# A helical minibinder against a DJ-1 family protein

The starting design is a 64-residue minibinder that lays its first helix across a patch of loops and helices on a DJ-1 family protein, with its second helix touching one edge. All structures here are computed, so every effect on binding is a prediction, not a measurement.

Target sequence: MAKVYEFLANGFEDIEALAPVDILRRGGVEIQTVSVSGSEYVMSAHGVTLKADVKFEEVKDFEQADLLLLPGGMPGASHLSEHEGLCRLLTAHHAQGKRIGAICAAPFVLGRLGILKGKRATCYPGFEKFLDGATYTQELCTVDGNITTGKGPAAAFIYSFRLLEQLVSREKSEEVKSGMLIPDVIAAHQV

Starting binder sequence: GKLSRPERAEFAHRLAFNERFYTYEIKYAMKKGDEEGVAELMKAFGEFLREFAELYERRKREAQ

The two are predicted to dock like this:
Amino acid sequence: MAKVYEFLANGFEDIEALAPVDILRRGGVEIQTVSVSGSEYVMSAHGVTLKADVKFEEVKDFEQADLLLLPGGMPGASHLSEHEGLCRLLTAHHAQGKRIGAICAAPFVLGRLGILKGKRATCYPGFEKFLDGATYTQELCTVDGNITTGKGPAAAFIYSFRLLEQLVSREKSEEVKSGMLIPDVIAAHQV
Amino acid sequence: GKLSRPERAEFAHRLAFNERFYTYEIKYAMKKGDEEGVAELMKAFGEFLREFAELYERRKREAQ
């Protein structure tokens, strides 16, 4: 079973954080939210308070993770970049070829760490200057090897399904889409 | 031309989100005494604003 840690800082983007949690859990993936704030409670960029599953300091098995996830949001993404323990973890995880996902503003964290050098990546418009060494695709979601990036909140669903596809299967991802009525939304052309 | 209300809202959101990032990062760099980081971020912010203005004007010209 795939194991995922998603890191939440104060100021995280609500949709970008919760869509992967919802979708990956529907797909049978073990995902835990990890607070980097020092408290088990984390406030979103839109004033929603969440209780993370665990605090960063309490996790002893980060090396067992298959995927590490960084939601965007401001100042959430900047707080992630300031966390030295998380940055060391991301660097080590990438060095082992293991999967990392980042969306919206959060890809800048990976850019700062040199992880995106030579990669194709997307991000929230304007942040492409901080993808240091990457080719900015402008796509809603870009997968390049072990790195998956998403453009912003509206892309969080596509991003989450692409992650589920990588962790489990394309078949599981399509099954979850159907159960969430994604085909109905697409056919309606109302968004 | 003239941008639609949804297009203007899109540009406003882009501007606000990027401004919040630059403001936060510059203040953080100042707090840490990182003078080189402050200079780099201020330069990047200025470049962003110039590029943003050019994009906004281009999209206006392309609008019907």

On the binder's first helix, Phe17 sits among target Gly73, Met74, Cys104, Ala105, Tyr124 and Phe127, while Phe21 meets target Met74, Phe108, Phe127 and Phe130. Polar contacts flank this largely nonpolar centre: binder Asn18 on one side, Tyr24 and Glu25 on the other. From the second helix, Phe48 rests on target Gly126, and binder Glu51 pairs with target Lys129.

Each variant is made from the baseline, the best design so far, and compared with it. Replacements are always in the binder, and target residues are identified as such.

1. The interaction between the target and the Arg14Thr, Phe21Trp variant is predicted to suffer greatly. In the baseline, Arg14 lies against target Pro125, and Phe21 fits between the target's Met74 and its cluster of phenylalanines. The variant cannot be placed reliably on the target. The larger indole may crowd that site, although its effect cannot be separated from that of Thr14. Neither replacement is kept.

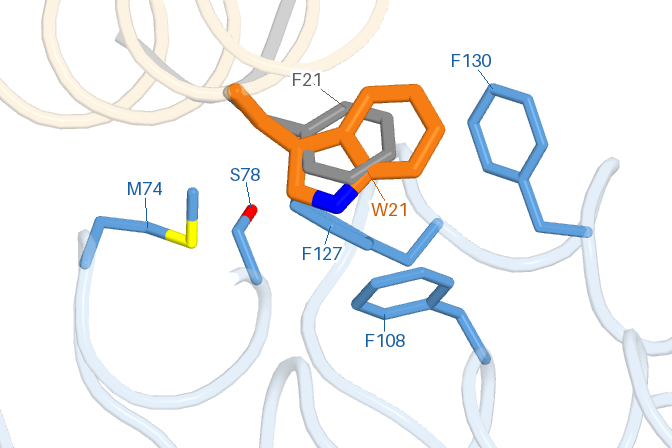
Phe21Trp, with the old side chain in gray, the new in orange, and target Met74, Ser78, Phe108, Phe127 and Phe130 in blue. Here and below, any dashes link polar atoms that lie close in one sampled model; the discussion ignores those that don't recur across predictions.

2. With Arg14Ala and Glu47Lys, interaction with the target is expected to be strongly disfavoured. No dependable binding geometry emerges. Alanine lacks the long chain that Arg14 rests on target Pro125, and lysine brings a positive charge to a second-helix position that grazes target Lys129. Lost packing and repulsion are both plausible causes, and the baseline stands.

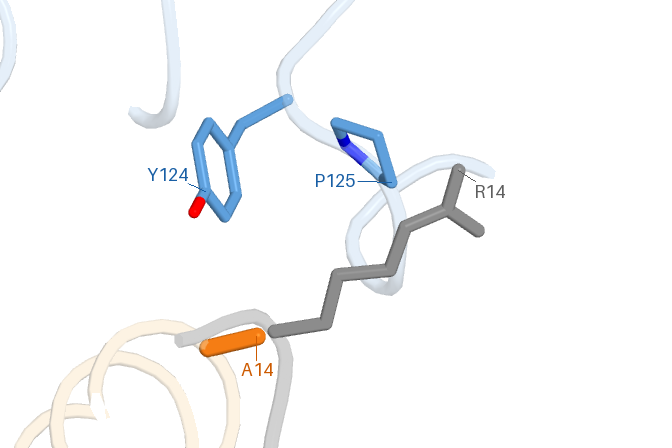
Arg14Ala beside target Tyr124 and Pro125.

3. When introduced into this binder, Ala44Leu improves predicted binding to the target. Ala44, on the second helix, only brushes target Lys129, whereas leucine reaches the ring of target Phe130. The longer aliphatic chain probably extends the nonpolar contact that binder Phe21 and Tyr22 already make with that ring. This variant becomes the baseline.

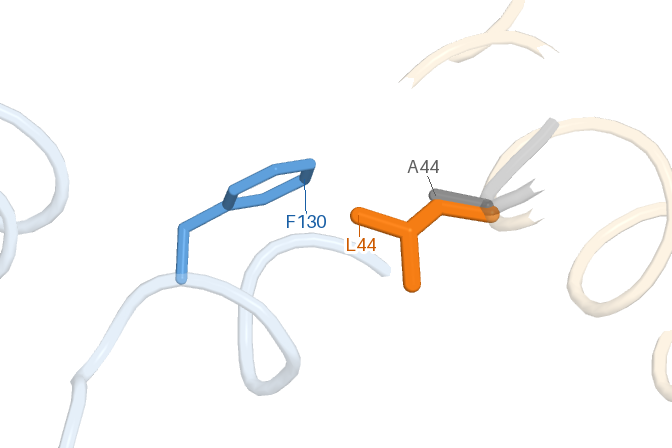
Ala44Leu with target Phe130.

4. By the model's reckoning, the Glu10Arg variant is about as good a binder as the baseline. Glu10, on the first helix, makes no persistent contact with the target. Arginine comes near the like charge of target Lys151 at no evident cost, perhaps because both side chains are flexible. The baseline retains Glu10.

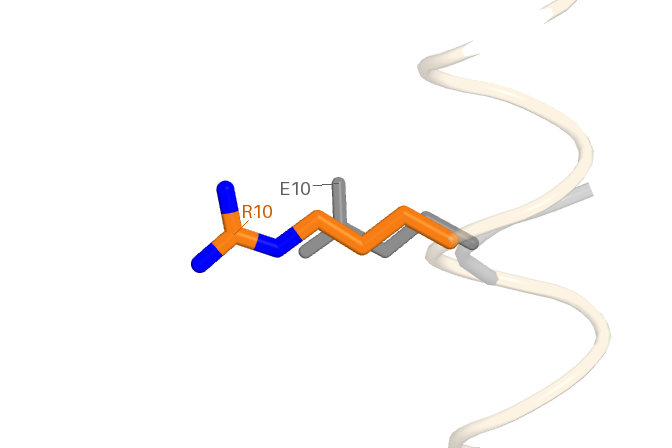
Glu10Arg, with no target residue near enough to be drawn.

5. The modelled interaction between the target and the Asn18Trp, Glu47Trp variant suffers severely. Asn18 hydrogen-bonds to the backbone of target Pro125 and fits against target Gly126 and Phe127. In the current baseline, Glu47 also forms a salt bridge with target Lys129. The variant has no well-defined position on the target. Tryptophan offers neither a compact amide nor a negative charge, so either replacement could be responsible, and both are dropped.

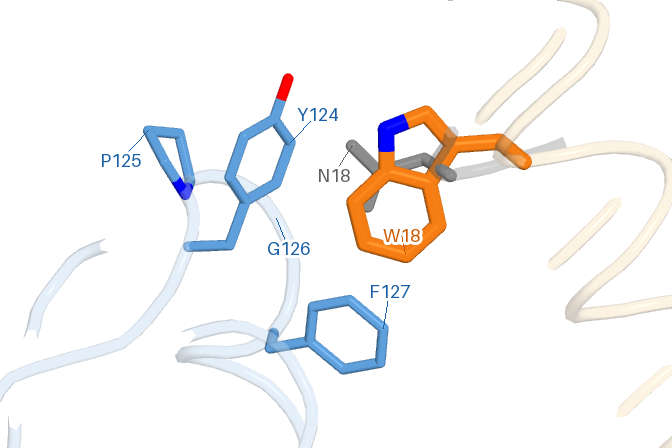
Asn18Trp alongside target Tyr124, Pro125, Gly126 and Phe127.

6. In the Phe21Leu, Leu44Trp variant, interaction with the target is predicted to be heavily disfavoured. Leu21 still touches target Met74, Phe127 and Phe130 but loses target Phe108, which binder Glu25 now contacts. Trp44 lies against target Lys129 as well as Phe130, so new contacts alone do not ensure a better design. Leucine may underfill the central site, or tryptophan may be too bulky for its edge. The baseline is unchanged.

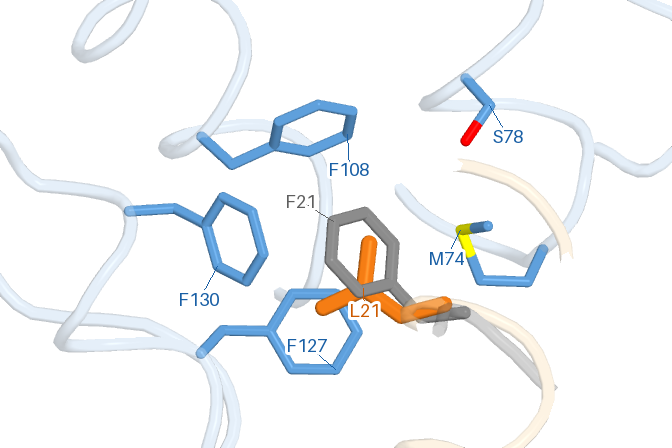
Phe21Leu among target Met74, Ser78, Phe108, Phe127 and Phe130.

7. Introducing Arg5Glu has essentially no effect on computed binding to the target. The position lies at the beginning of the first helix, where neither side chain holds a lasting target contact. That probably explains why reversing the charge matters so little. Arg5 stays.

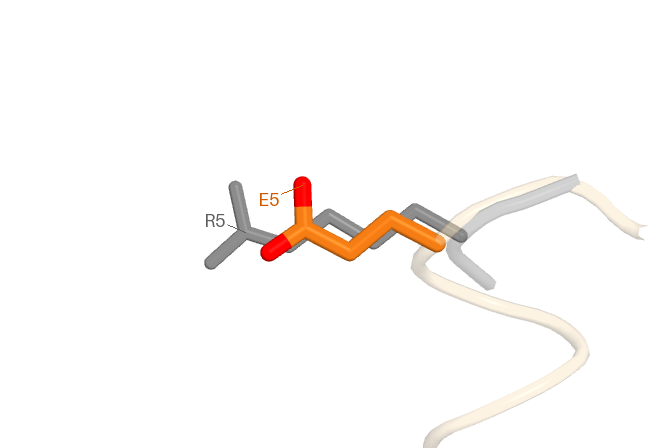
Arg5Glu, with no target residue within drawing range.

8. The model rates the Phe21Val, Tyr24Lys variant a much weaker binder than the baseline. Tyr24 normally lies along target Met74, Pro75 and Ser78 and hydrogen-bonds to target His79 and Glu82. The variant removes both this ring and the central ring of Phe21, and no reliable complex is obtained. A short valine and a flexible lysine probably cannot cover the same surface, though their shares of the loss are unknown. Neither is carried forward.

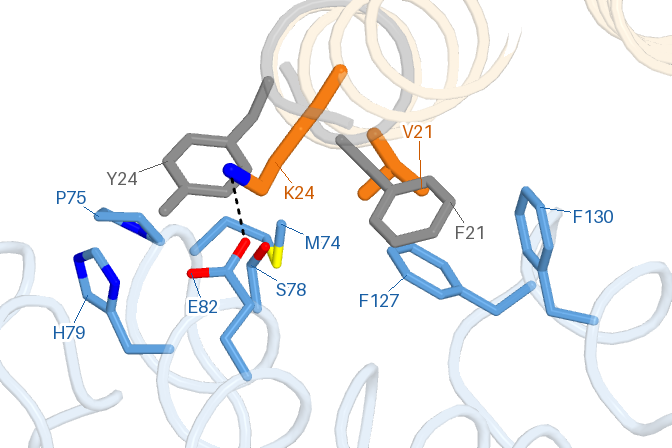
Tyr24Lys and Phe21Val with target Met74, Pro75, Ser78, His79, Glu82, Phe127 and Phe130.

9. The interaction between the target and the Tyr24Glu, Tyr28Arg variant is expected to suffer. Glu24 keeps contact with target Met74 and Pro75 but loses the tyrosine's hydrogen bonds. Arg28, a turn further along the first helix, touches target Glu82 as Tyr28 does, but places its positive charge near target Arg112. Binder Glu25 gains contact with target Phe108. The lost bonds, the repulsion or both may outweigh that gain, and the baseline keeps its tyrosines.

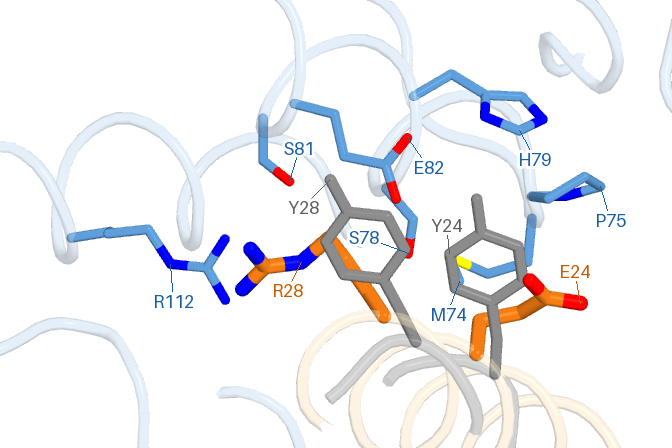
Tyr24Glu and Tyr28Arg with target residues including Met74, Pro75, His79, Glu82 and Arg112.

10. With Glu25Tyr, interaction with the target is computed to be strongly disfavoured. Glu25 hydrogen-bonds to target Ser78 and forms a salt bridge with target Arg112, despite lying near the like charge of target Glu82. This replacement alone leaves the binder without a convincing placement. The carboxylate's partnerships appear to be worth more than any repulsion it incurs, although tyrosine's bulk may also interfere. Glu25 is retained.

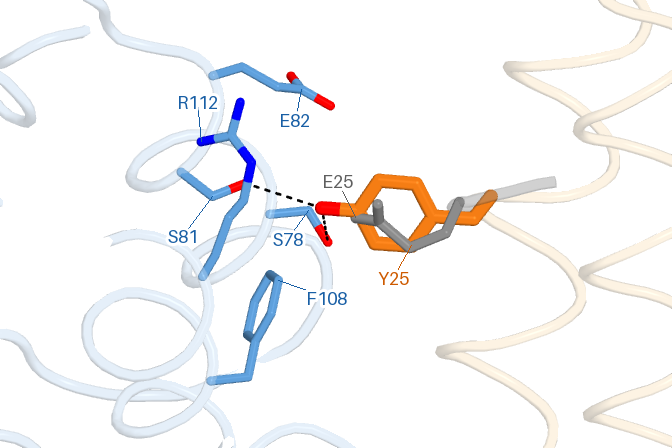
Glu25Tyr with target Ser78, Ser81, Glu82, Phe108 and Arg112.

11. When introduced together, Arg14Ile and Arg20Gln improve predicted binding to the target. Ile14 preserves the contact with target Pro125 and adds target Tyr124, a pair of rings well suited to a branched hydrocarbon. Gln20 stays against target Met74, as the arginine does, and adds a hydrogen bond to its backbone. Either change could supply the gain. Arginine is evidently dispensable at position 14, despite the results of the variants containing threonine or alanine there. Both replacements enter the baseline.

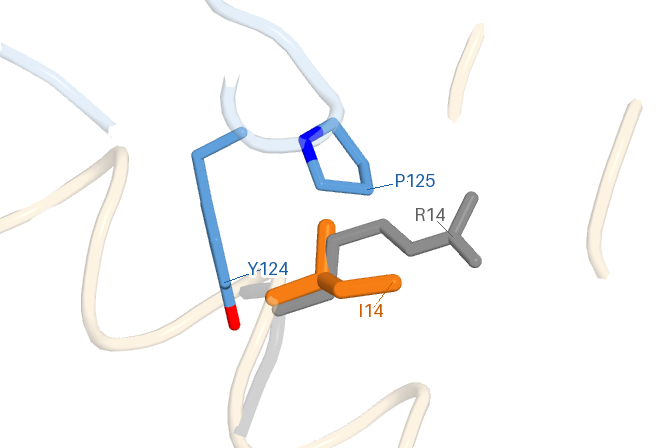
Arg14Ile next to target Tyr124 and Pro125.

12. By the model's reckoning, the Tyr24Arg, Glu51Pro variant binds far more weakly than the baseline. Arg24 keeps a hydrogen bond to target His79 and forms a salt bridge with target Glu82, but gives up target Met74 and Ser78. Pro51 loses the salt bridge to target Lys129 and, lacking a backbone NH, may distort the second helix. The new ion pair apparently cannot offset these changes, and the variant is set aside.

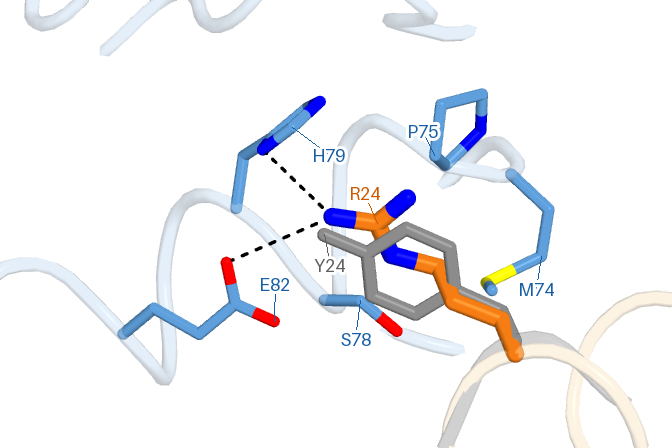
Tyr24Arg with target Met74, Pro75, Ser78, His79 and Glu82.

13. The predicted interaction between the target and the Gly37Ala variant is largely unaffected. Neither residue engages the target consistently from this second-helix position. Alanine generally suits a helix better than glycine, but no advantage shows here, and Gly37 remains.

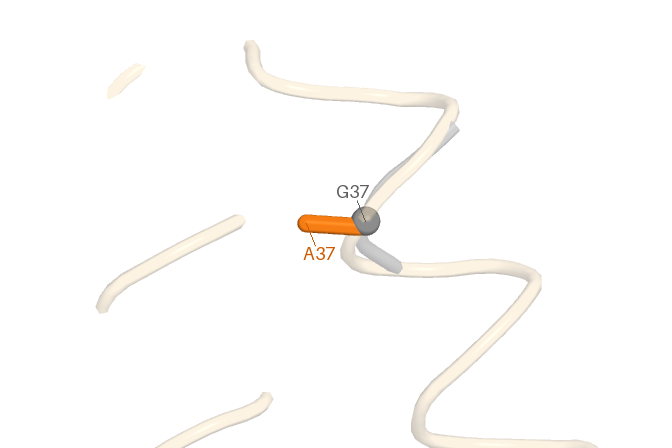
Gly37Ala, with no target residue close enough to appear.

14. In the Leu44Gly, Glu47Asp variant, interaction with the target is expected to be disfavoured. Glycine surrenders the leucine's contact with target Phe130. Aspartate keeps the glutamate's charge but is a methylene shorter, and the salt bridge with target Lys129 fades to a glancing contact. Both changes suggest that reach matters along the second helix, though neither is tested alone. The baseline holds.

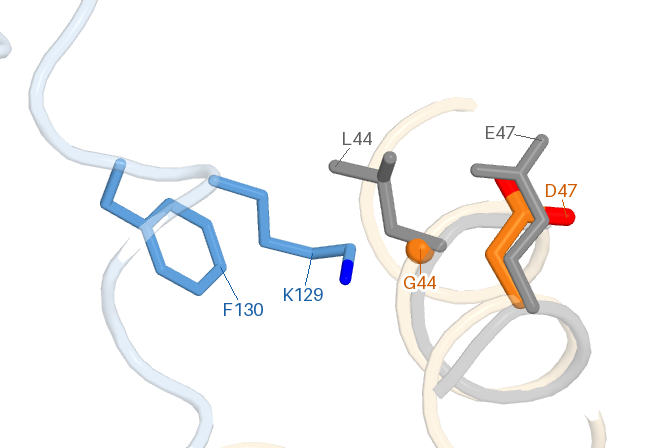
Leu44Gly and Glu47Asp with target Lys129 and Phe130.

15. Introduced as a pair, Glu10Arg and Val38Ala improve modelled binding to the target. Arg10 only skims target Pro125, where Glu10 has no regular contact, and neither valine nor alanine at position 38 engages the target. Elsewhere on the second helix, Leu41 newly meets target Phe130. A smaller residue at 38 may let that helix settle differently, but the replaced residues' own contacts do not explain the gain. Glu10Arg alone is neutral on an earlier baseline, which points to Val38Ala or the combination without settling the matter. Both are kept.

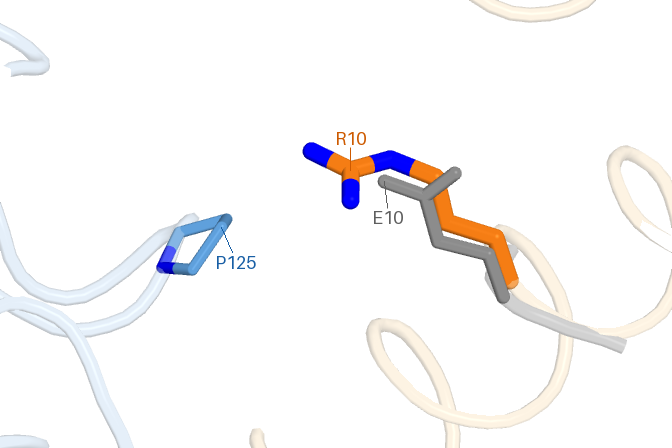
Glu10Arg with target Pro125.

16. The model judges the Asn18Pro, Gln20Phe variant a far weaker binder than the baseline. It removes the side-chain amides that hydrogen-bond to the target backbone at Pro125 and Met74, and puts proline in the middle of the main binding helix. No trustworthy bound arrangement results. Lost hydrogen bonds, a bent helix or the added ring could each contribute, and neither replacement is adopted.

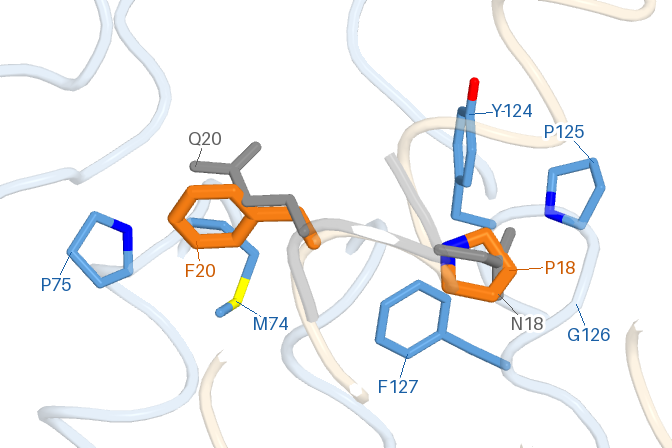
Gln20Phe and Asn18Pro, superimposed on the baseline's pose, with target Met74, Pro75, Tyr124, Pro125, Gly126 and Phe127.

The best design overall is variant 15, which carries Glu10Arg, Arg14Ile, Arg20Gln, Val38Ala and Ala44Leu. It is predicted to bind far better than the starting design, and its interface is modelled with confidence.

Final binder sequence: GKLSRPERARFAHILAFNEQFYTYEIKYAMKKGDEEGAAELMKLFGEFLREFAELYERRKREAQ

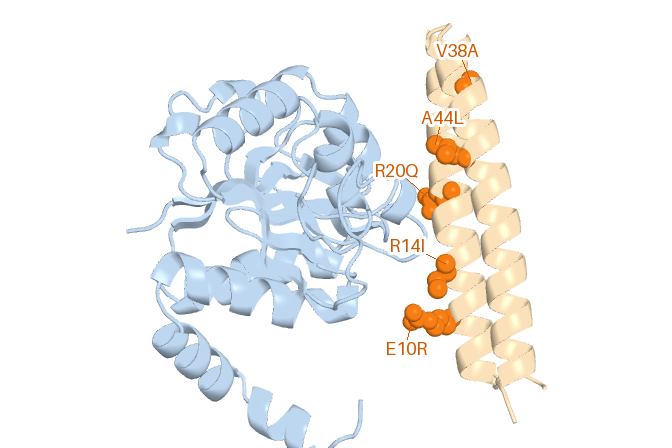
The final complex, with the target in pale blue, the binder in pale orange and the side chains that differ from the start as orange spheres.

For this target, the predictions favour a helix that presents aromatic rings at binder positions 17, 21 and 24: phenylalanines for the surface around target Met74 and Phe127, and a tyrosine that also hydrogen-bonds to target His79 and Glu82. The case for Phe17 rests on its contacts alone, and that for Phe21 and Tyr24 also draws on paired replacements. Around these rings, the preferred design has amides at 18 and 20 to bond with the target's loop backbone, isoleucine at 14 against target Tyr124 and Pro125, and glutamate at 25 for target Ser78 and Arg112. Its second helix offers leucines at 41 and 44 to target Phe130, and glutamates at 47 and 51 to target Lys129. Glu25 and Leu44 have the most direct support, since single replacements isolate their effects.

The predictions argue against trading Glu25 for an aromatic ring. With the caution that paired replacements require, they also disfavour resizing Phe21, putting a charged residue at 24, removing the acids that reach target Lys129, and placing tryptophan or proline at the interface positions where they are tried.